# Fitting an antibody to a Nocardia YciI family protein

An aspartate, set in a loop just after an arginine and a proline, offered a charged landmark on this target, a YciI family protein from Nocardia. Around it lay helical stretches and a second, glycine-rich loop. The binder was an antibody Fv. Every structure and outcome here comes from computation, with no experiment behind it.

Target: MAYFVLKFVPHRPDFPADLSAAESSVMNEHFAYWQKCLQDRIAVVYGPVGDPGGVWGLAVVEVGTLADAHALRDRDPVVVGDLGVTEVYPMLNALVR

Starting design: VH: EVKLLESGPGLVQPSQTLSLTCTVSGFSITKRKVSWVRQPPGKGLEWIAAIYGPEDIDYNSALKSRLSINRDTSKSQVFLKMNSLQTEDTAIYFCTRAGSSAVLAYWGPGTMVTVSS VL: DIQMTQSPPSLSASLGDKVTITCQASQDVFALLAWYQQKPGKAPRQLIRYIFMLDLGTPSRFSGSGSGRDFSFSISNVASEDIASYYCLQYQQPTTFGAGTKLEIK

The two are predicted to dock like this:
């Protein structure tokens, strides 16, 4: 098992202050998706990051391979709905509680 | 540079339909979410509706049955209709736009609507 | 719609006091929570976004906290320019305001 960072970067800088109704629906599915990942102990932590340059989404996951991390990215409703791009990075070392 | 200006009838009678126009400049309404917010005199803010596109419309559910929102992108205008007016609908009506760090960043000066017999 | 229960409806404070306003959401708002200030006769202004993140130009005596459904907004060292009404706003769709809190200075 290895740890990976998933970084969701929205397409536009005003996101999520300017959410449409359709995008808000996708965001609700996205929250549910990651709550399930937390319950299943796939995700270690999930949440938005208050970067002054624009909010982005963080998930840290524990899975077997990089391909498994890519599969989690590809099923994320914000990726399916094209609200942004999710970057995936292996953690070179992880200390967890 | 970003400006929003509300216009409306001022005084209307109960049971009539309110028609409000928000005329904007400095941005394209096809690329930005525009919202309506009202405030009865001496009372709090109430979000009413927003439009981002033809299928991206959202309403306050308590008011939804009486509301419609649309736009004319060629005139840079957003329209709000509210049917079956009552005296409780007396308020200042604002149109607003989101900004990069604020949900309701740009505000018009508001237009007062008085619903009275 | 997500209901925002804000309290108290009004506060009276002396200069230099600390005051706290609360909002409770009917369901999780996933950090999409802001605090607005409205001075008499003016348009509202956002002070805080994402529960606790101060907007540019917001004095450091303002703060926000909370998570999930329960949120607090505090003013430390209350000043005369803080006379205003304060609103929480959740900005999932549809967006909803709290009922507001009027702050008066003794």
């Amino acid at each position: 098992m290895a740890y990976f960072v998933l970084k969701f970067v929205p397409h536009r800088p005003d996101f999520p202050a300017d959410l449409s109704a359709a995008e808000s629906s996708v965001m609700n599915e996205h929250f549910a998706y990651w709550q399930k990942c937390l319950q299943d102990r796939i995700a270690v932590v999930y949440g938005p990051v208050g970067d002054p340059g624009g909010v982005w989404g963080l998930a840290v996951v524990e899975v077997g391979t990089l391909a498994d991390a890519h599969a989690l990215r590809d099923r994320d409703p914000v990726v399916v709905g094209d609200l942004g791009v999710t970057e995936v990075y292996p953690m070179l070392n992880a200390l967890v509680r | 540079e970003v400006k929003l200006l509300e216009s409306g009838p001022g005084l209307v009678q109960p049971s009539q339909t309110l028609s409000l126009t928000c005329t904007v400049s400095g941005f394209s309404i096809t690329k930005r979410k525009v919202s309506w917010v009202r405030q009865p005199p001496g009372k709090g803010l109430e979000w009413i509706a927003a439009i981002y596109g033809p299928e991206d419309i959202d309403y306050n559910s308590a008011l939804k049955s009486r509301l419609s929102i649309n736009r004319d992108t060629s005139k840079s205008q957003v329209f709000l209709k509210m049917n079956s007016l009552q005296t409780e609908d007396t308020a200042i009506y604002f149109c607003t736009r989101a900004g990069s760090s604020a949900v309701l960043a740009y505000w018009g000066p508001g237009t007062m609507v008085t619903v009275s017999s | 719609d997500i209901q925002m229960t804000q309290s108290p409806p009004s506060l009276s404070a002396s200069l230099g006091d600390k005051v706290t306003i609360t909002c409770q959401a009917s369901q999780d708002v996933f950090a999409l929570l802001a605090w607005y200030q409205q001075k008499p006769g003016k348009a509202p202004r956002q002070l805080i976004r994402y529960i606790f993140m101060l907007d540019l130009g917001t004095p450091s005596r303002f703060s926000g906290s909370g998570s999930g459904r329960d949120f607090s907004f505090s003013i430390s060292n209350v000043a005369s320019e803080d006379i205003a009404s304060y609103y929480c706003l959740q900005y999932q769709q549809p967006t909803t305001f709290g009922a507001g809190t009027k702050l008066e200075i003794k």

Numbering is sequential along each chain. Antibody residues carry VH or VL, and unprefixed residues belong to the target.

At the start, that aspartate, Asp14, formed a salt bridge with VH Arg32. Other VH residues met Arg12 and the stretch from Ala17 to Ala21, while VL reached Pro16, Ala17, Ala21, Ser24, Phe31, Gly50 and Val55. Each round modified the current lead and was judged against it.

## Round 1: VH S100I + VH S101N + VL Q92F

The modelled interface improved, and this triple mutant became the current lead. In CDR-H3, VH Ile100 kept the serine's backbone hydrogen bond to Asp14 and added nonpolar contact with Pro13. VH Asn101 bonded to the Pro52 backbone, where serine had lacked a consistent partner. In CDR-L3, VL Phe92 replaced a glancing glutamine, resting against Asn28 and Phe31 and bonding through its backbone to Ser24. All three gained contacts, so none could take sole credit.

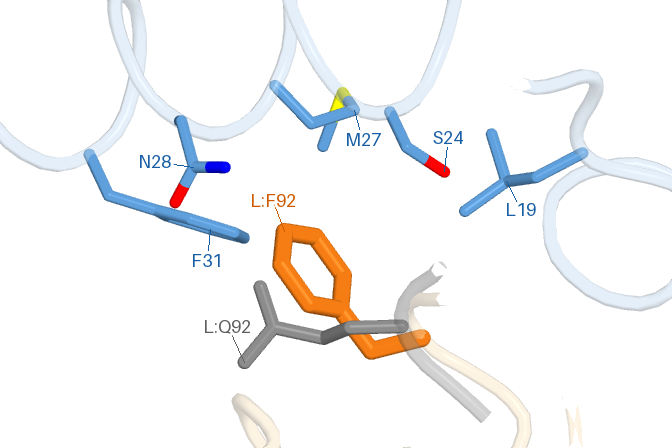
VL Q92F is shown with the old side chain in gray, the new one in orange, and target residues Leu19, Ser24, Met27, Asn28 and Phe31 in blue. Only one of the repeated predictions is pictured each time, with dashes for its possible hydrogen bonds; some don't hold up in repeat predictions, and the text doesn't count them.

## Round 2: VL T95Y

Predicted affinity increased, and the mutation was kept. VL Thr95 had made no lasting contact, whereas tyrosine hydrogen-bonded to the Ala17 backbone, probably thanks to its longer reach. VH Lys33 and VH Asp58 also gained bonds to the backbone of Asp18 and Ala21, respectively.

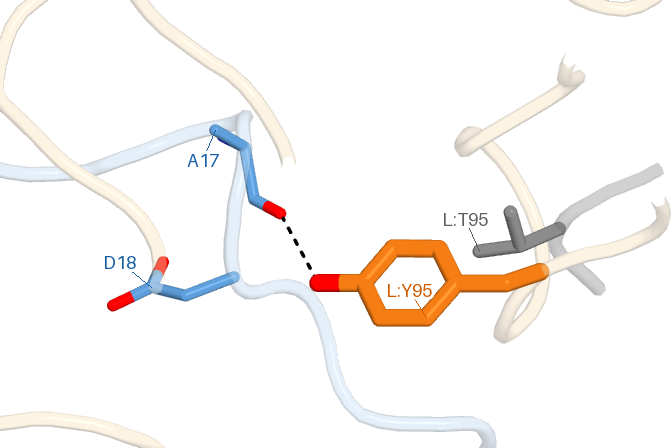
VL T95Y is shown beside Ala17 and Asp18.

## Round 3: VH G99L

This mutation brought a large predicted loss and was discarded. VH Gly99 had only grazed Asp14 and Ala17, and with leucine the complex could not be modelled reliably. A bulky, branched side chain may have crowded this part of CDR-H3.

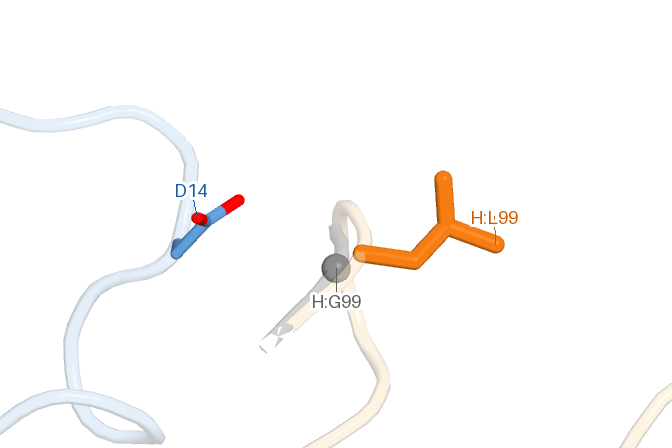
VH G99L is overlaid on the earlier design's pose near Asp14.

## Round 4: VL F92I

Predicted binding was much weaker, so phenylalanine stayed. In the current lead, its ring lay against Ser24, Met27 and Asn28, but the isoleucine variant had no dependable binding position. Hydrophobicity alone seemed insufficient: a flat ring may cover this helical surface better than a shorter, branched chain.

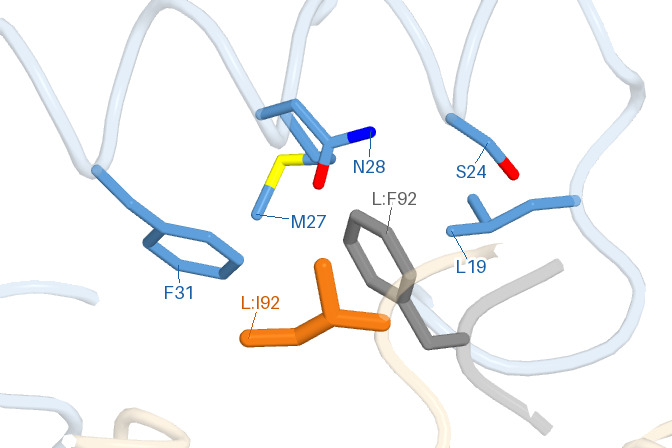
VL F92I appears with Leu19, Ser24, Met27, Asn28 and Phe31.

## Round 5: VH A102Y

Predicted affinity was essentially unchanged, and the mutation was not adopted. Alanine and tyrosine both merely brushed Ala17, suggesting that the added ring found no useful target surface.

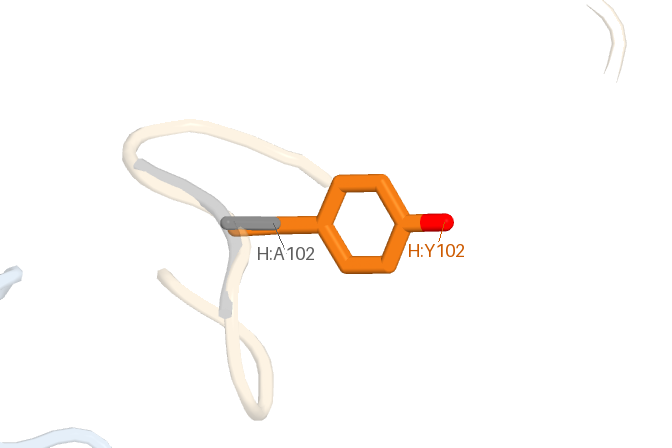
VH A102Y is shown with no target residue close enough to draw.

## Round 6: VL F30Y

The modelled interface held about level, leaving the current lead in place. Tyrosine preserved the aromatic contact with Phe31 and added a hydrogen bond to Asn28. Such a bond may do little more than repay the cost of taking polar groups away from water.

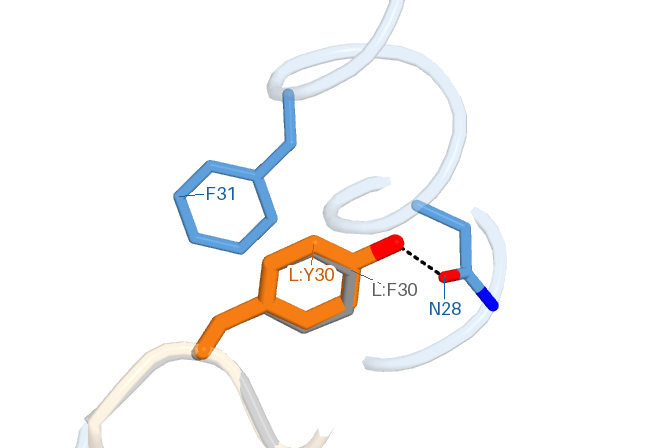
VL F30Y is drawn next to Asn28 and Phe31.

## Round 7: VL F92Y

Predicted affinity decreased sharply, and phenylalanine was again retained. No trustworthy arrangement emerged to compare with its contacts at Ser24, Met27 and Asn28. Tyrosine adds only a hydroxyl, so the ring tip may have lacked room or a polar partner.

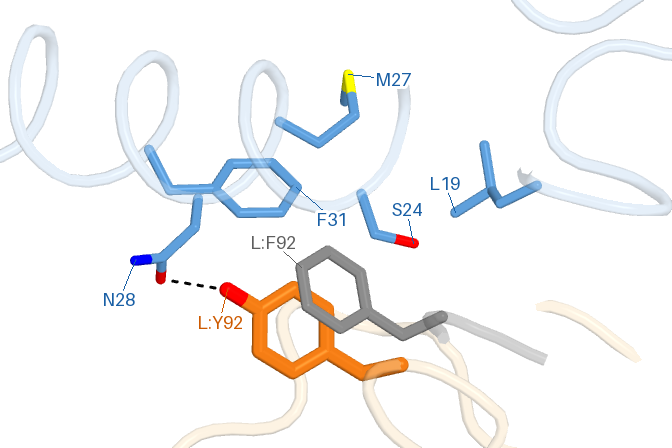
VL F92Y is shown among Leu19, Ser24, Met27, Asn28 and Phe31.

## Round 8: VH R32H + VH K33A + VL Q93D

This combination was expected to hurt badly and was dropped. Previously, VH Arg32 had paired with Asp14, VH Lys33 had bonded to the backbone of Asp18 and Leu19, and VL Gln93 had skimmed Ser24. The variant's placement was uncertain. Removing positive charges and adding a negative one plausibly suited this aspartate-bearing site poorly, though the round could not separate the mutations' effects.

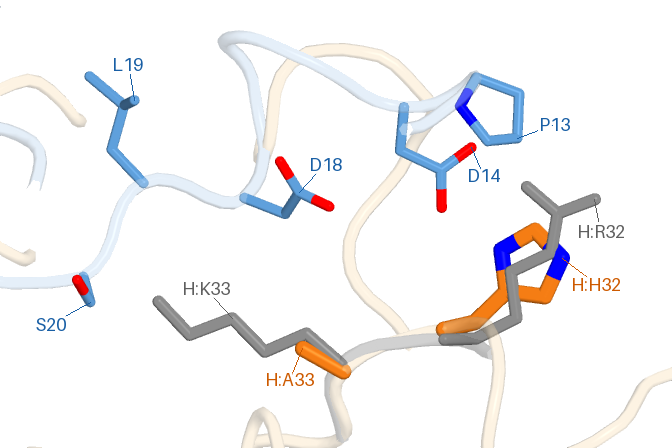
VH R32H + VH K33A are overlaid on the earlier design's pose with Pro13, Asp14, Asp18, Leu19 and Ser20.

## Round 9: VL Y91K

The modelled interface deteriorated greatly, so the current lead stood. Tyrosine had rested on Ala17, while lysine found no stable contact. Elsewhere, VH Lys33 lost its bond to Asp18, and VH Tyr52 its packing against Arg12. A flexible, charged chain was probably a poor substitute for a ring beside a small nonpolar residue.

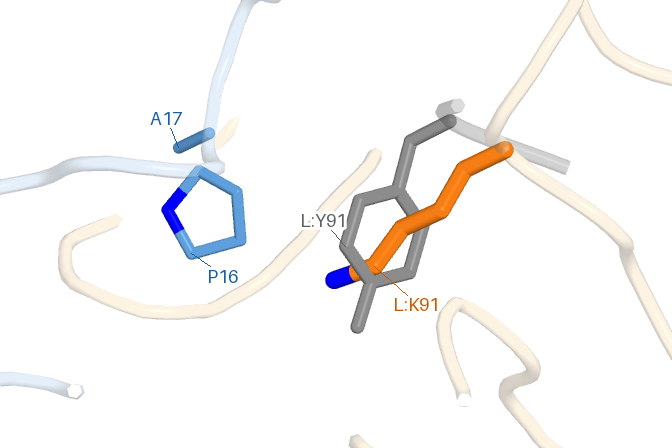
VL Y91K appears beside Pro16 and Ala17.

## Round 10: VH R32L

A large predicted loss followed, and arginine stayed. Leucine hardly reached Asp14 and could not reproduce the salt bridge. Other VH contacts with Arg12, Asp18 and Ser20 also disappeared, suggesting that the charge pair helped position the surrounding loops.

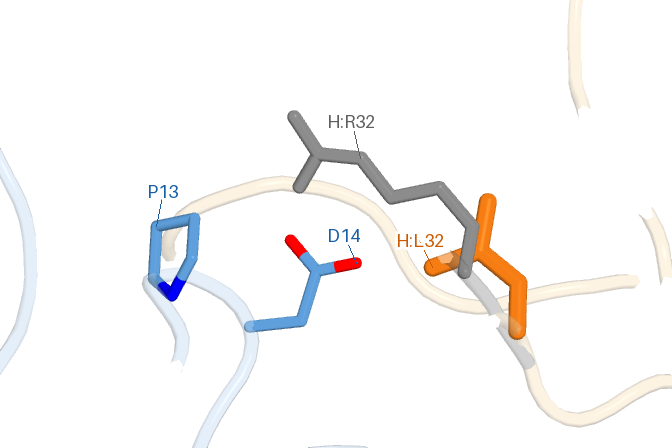
VH R32L is shown near Pro13 and Asp14.

## Round 11: VL Y91H

Predicted binding was stronger, and histidine entered the current lead. Like tyrosine, it sat against Ala17, but it also hydrogen-bonded to that residue's backbone. Given the lysine result, a compact ring with polar atoms seemed to fit here. Packing was gained elsewhere at Asp18, Leu19 and Ala21, while some contacts with Pro13, Pro16 and Asp51 were lost.

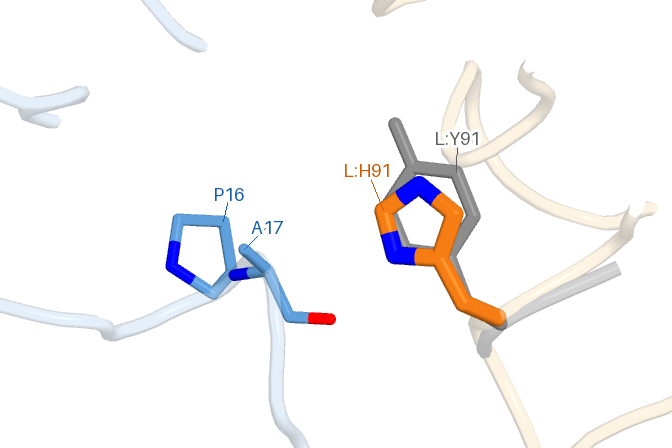
VL Y91H is drawn with Pro16 and Ala17.

## Round 12: VL Q93H

There was no clear predicted gain or loss, and glutamine remained. Where it had scarcely met Ser24, histidine contacted Ser20, Ala21 and Ser24 and bonded to the Ala21 backbone. However, VH Asp58 lost its packing against Ser20 and Ala21, and VL Phe92 its backbone bond to Ser24. The changes apparently cancelled out.

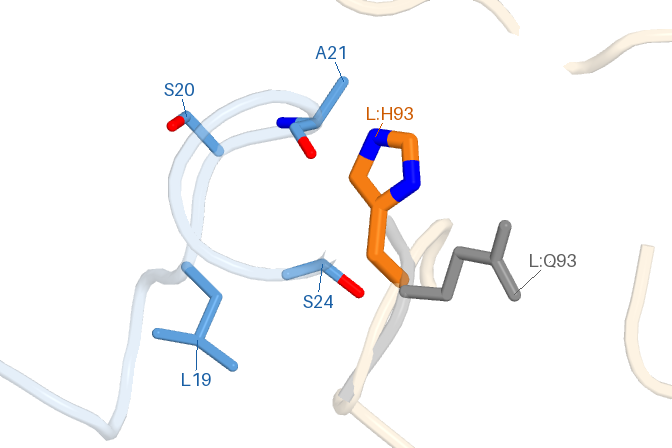
VL Q93H appears with Leu19, Ser20, Ala21 and Ser24.

## Round 13: VH G99A

This mutation was expected to help and was carried forward. Alanine, like glycine, only grazed Asp14 and Ala17, so its own contacts did not explain the result, although VL Tyr95 gained contact with Leu19. A methyl group may have steadied the loop in a space too small for leucine.

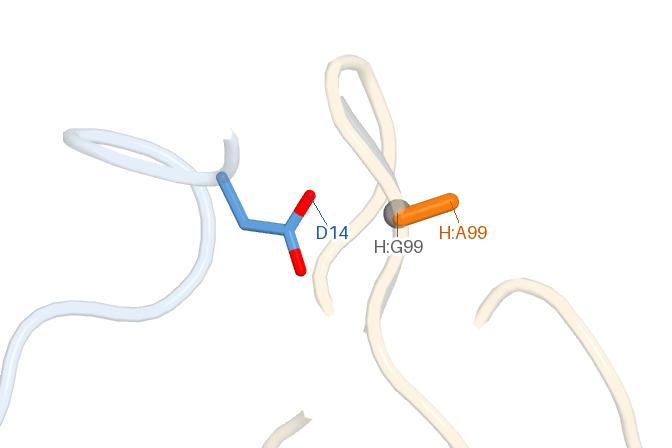
VH G99A is shown beside Asp14.

## Round 14: VH N101Q

Predicted affinity decreased steeply, and asparagine was kept. Both amides bonded to the Pro52 backbone. With glutamine, VL Tyr50 gained contact with Pro16, but VH Val103 lost its packing against Asp18, VL Pro94 its contact with Ser20, and VL Tyr95 its bond to Asp18. The extra methylene may have preserved the local bond by displacing the rest of the antibody.

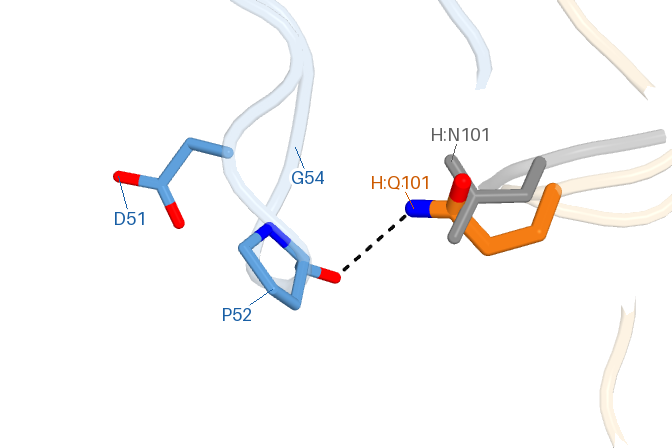
VH N101Q is drawn near Asp51, Pro52 and Gly54.

## Round 15: VH I100V + VL F92R + VL Y95V

The modelled interface deteriorated, and none of these mutations was retained. VH Val100 kept the backbone bond to Asp14 and touched Pro13. VL Arg92 hydrogen-bonded to Ser24 and Asn28 but gave up the ring's broad packing. VL Val95 lost tyrosine's hold on Asp18 and Leu19. Losing the aromatic residues was a plausible cause, but no single mutation could be blamed.

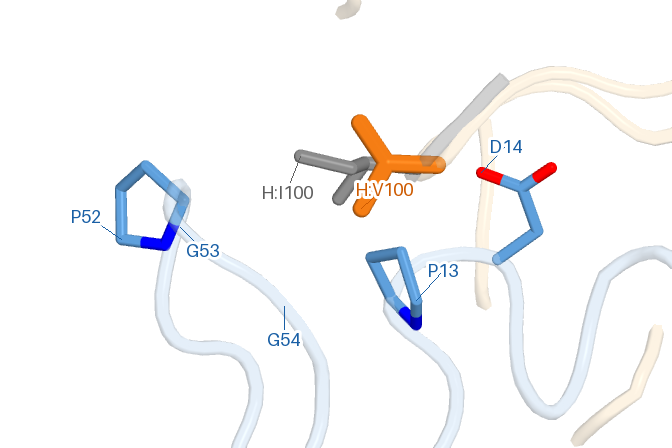
VH I100V is shown with Pro13, Asp14, Pro52, Gly53 and Gly54.

## The final design

The best design came from round 13 and carried VH G99A + S100I + S101N and VL Y91H + Q92F + T95Y. Its interface was confidently modelled, and its predicted binding was much stronger than at the start.

Final design: VH: EVKLLESGPGLVQPSQTLSLTCTVSGFSITKRKVSWVRQPPGKGLEWIAAIYGPEDIDYNSALKSRLSINRDTSKSQVFLKMNSLQTEDTAIYFCTRAAINAVLAYWGPGTMVTVSS VL: DIQMTQSPPSLSASLGDKVTITCQASQDVFALLAWYQQKPGKAPRQLIRYIFMLDLGTPSRFSGSGSGRDFSFSISNVASEDIASYYCLQHFQPYTFGAGTKLEIK

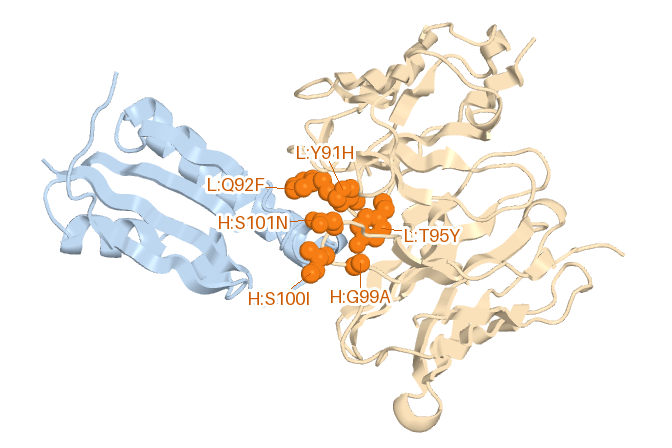
The whole final complex is shown with the target in pale blue, the binder in pale orange, and side chains that differ from the start as orange spheres.

## What this target wants from a binder

The predictions favored a salt bridge to Asp14, supplied by VH Arg32, together with side chains that bond to the target's backbone. VL His91, VL Tyr95 and VH Lys33 did this along Ala17 to Leu19, and VH Asn101 did it at Pro52. They also favored a plain aromatic ring at VL 92, against Leu19, Ser24, Met27 and Asn28, and a small residue, preferably alanine, at VH 99.

They argued against removing the charge at VH 32, adding leucine's bulk at VH 99, lengthening the amide at VH 101, placing lysine at VL 91, or replacing VL Phe92 with isoleucine or tyrosine. Extra contacts at VL 30 and VL 93 brought no clear predicted benefit, so a new bond is best judged alongside what happens across the whole interface.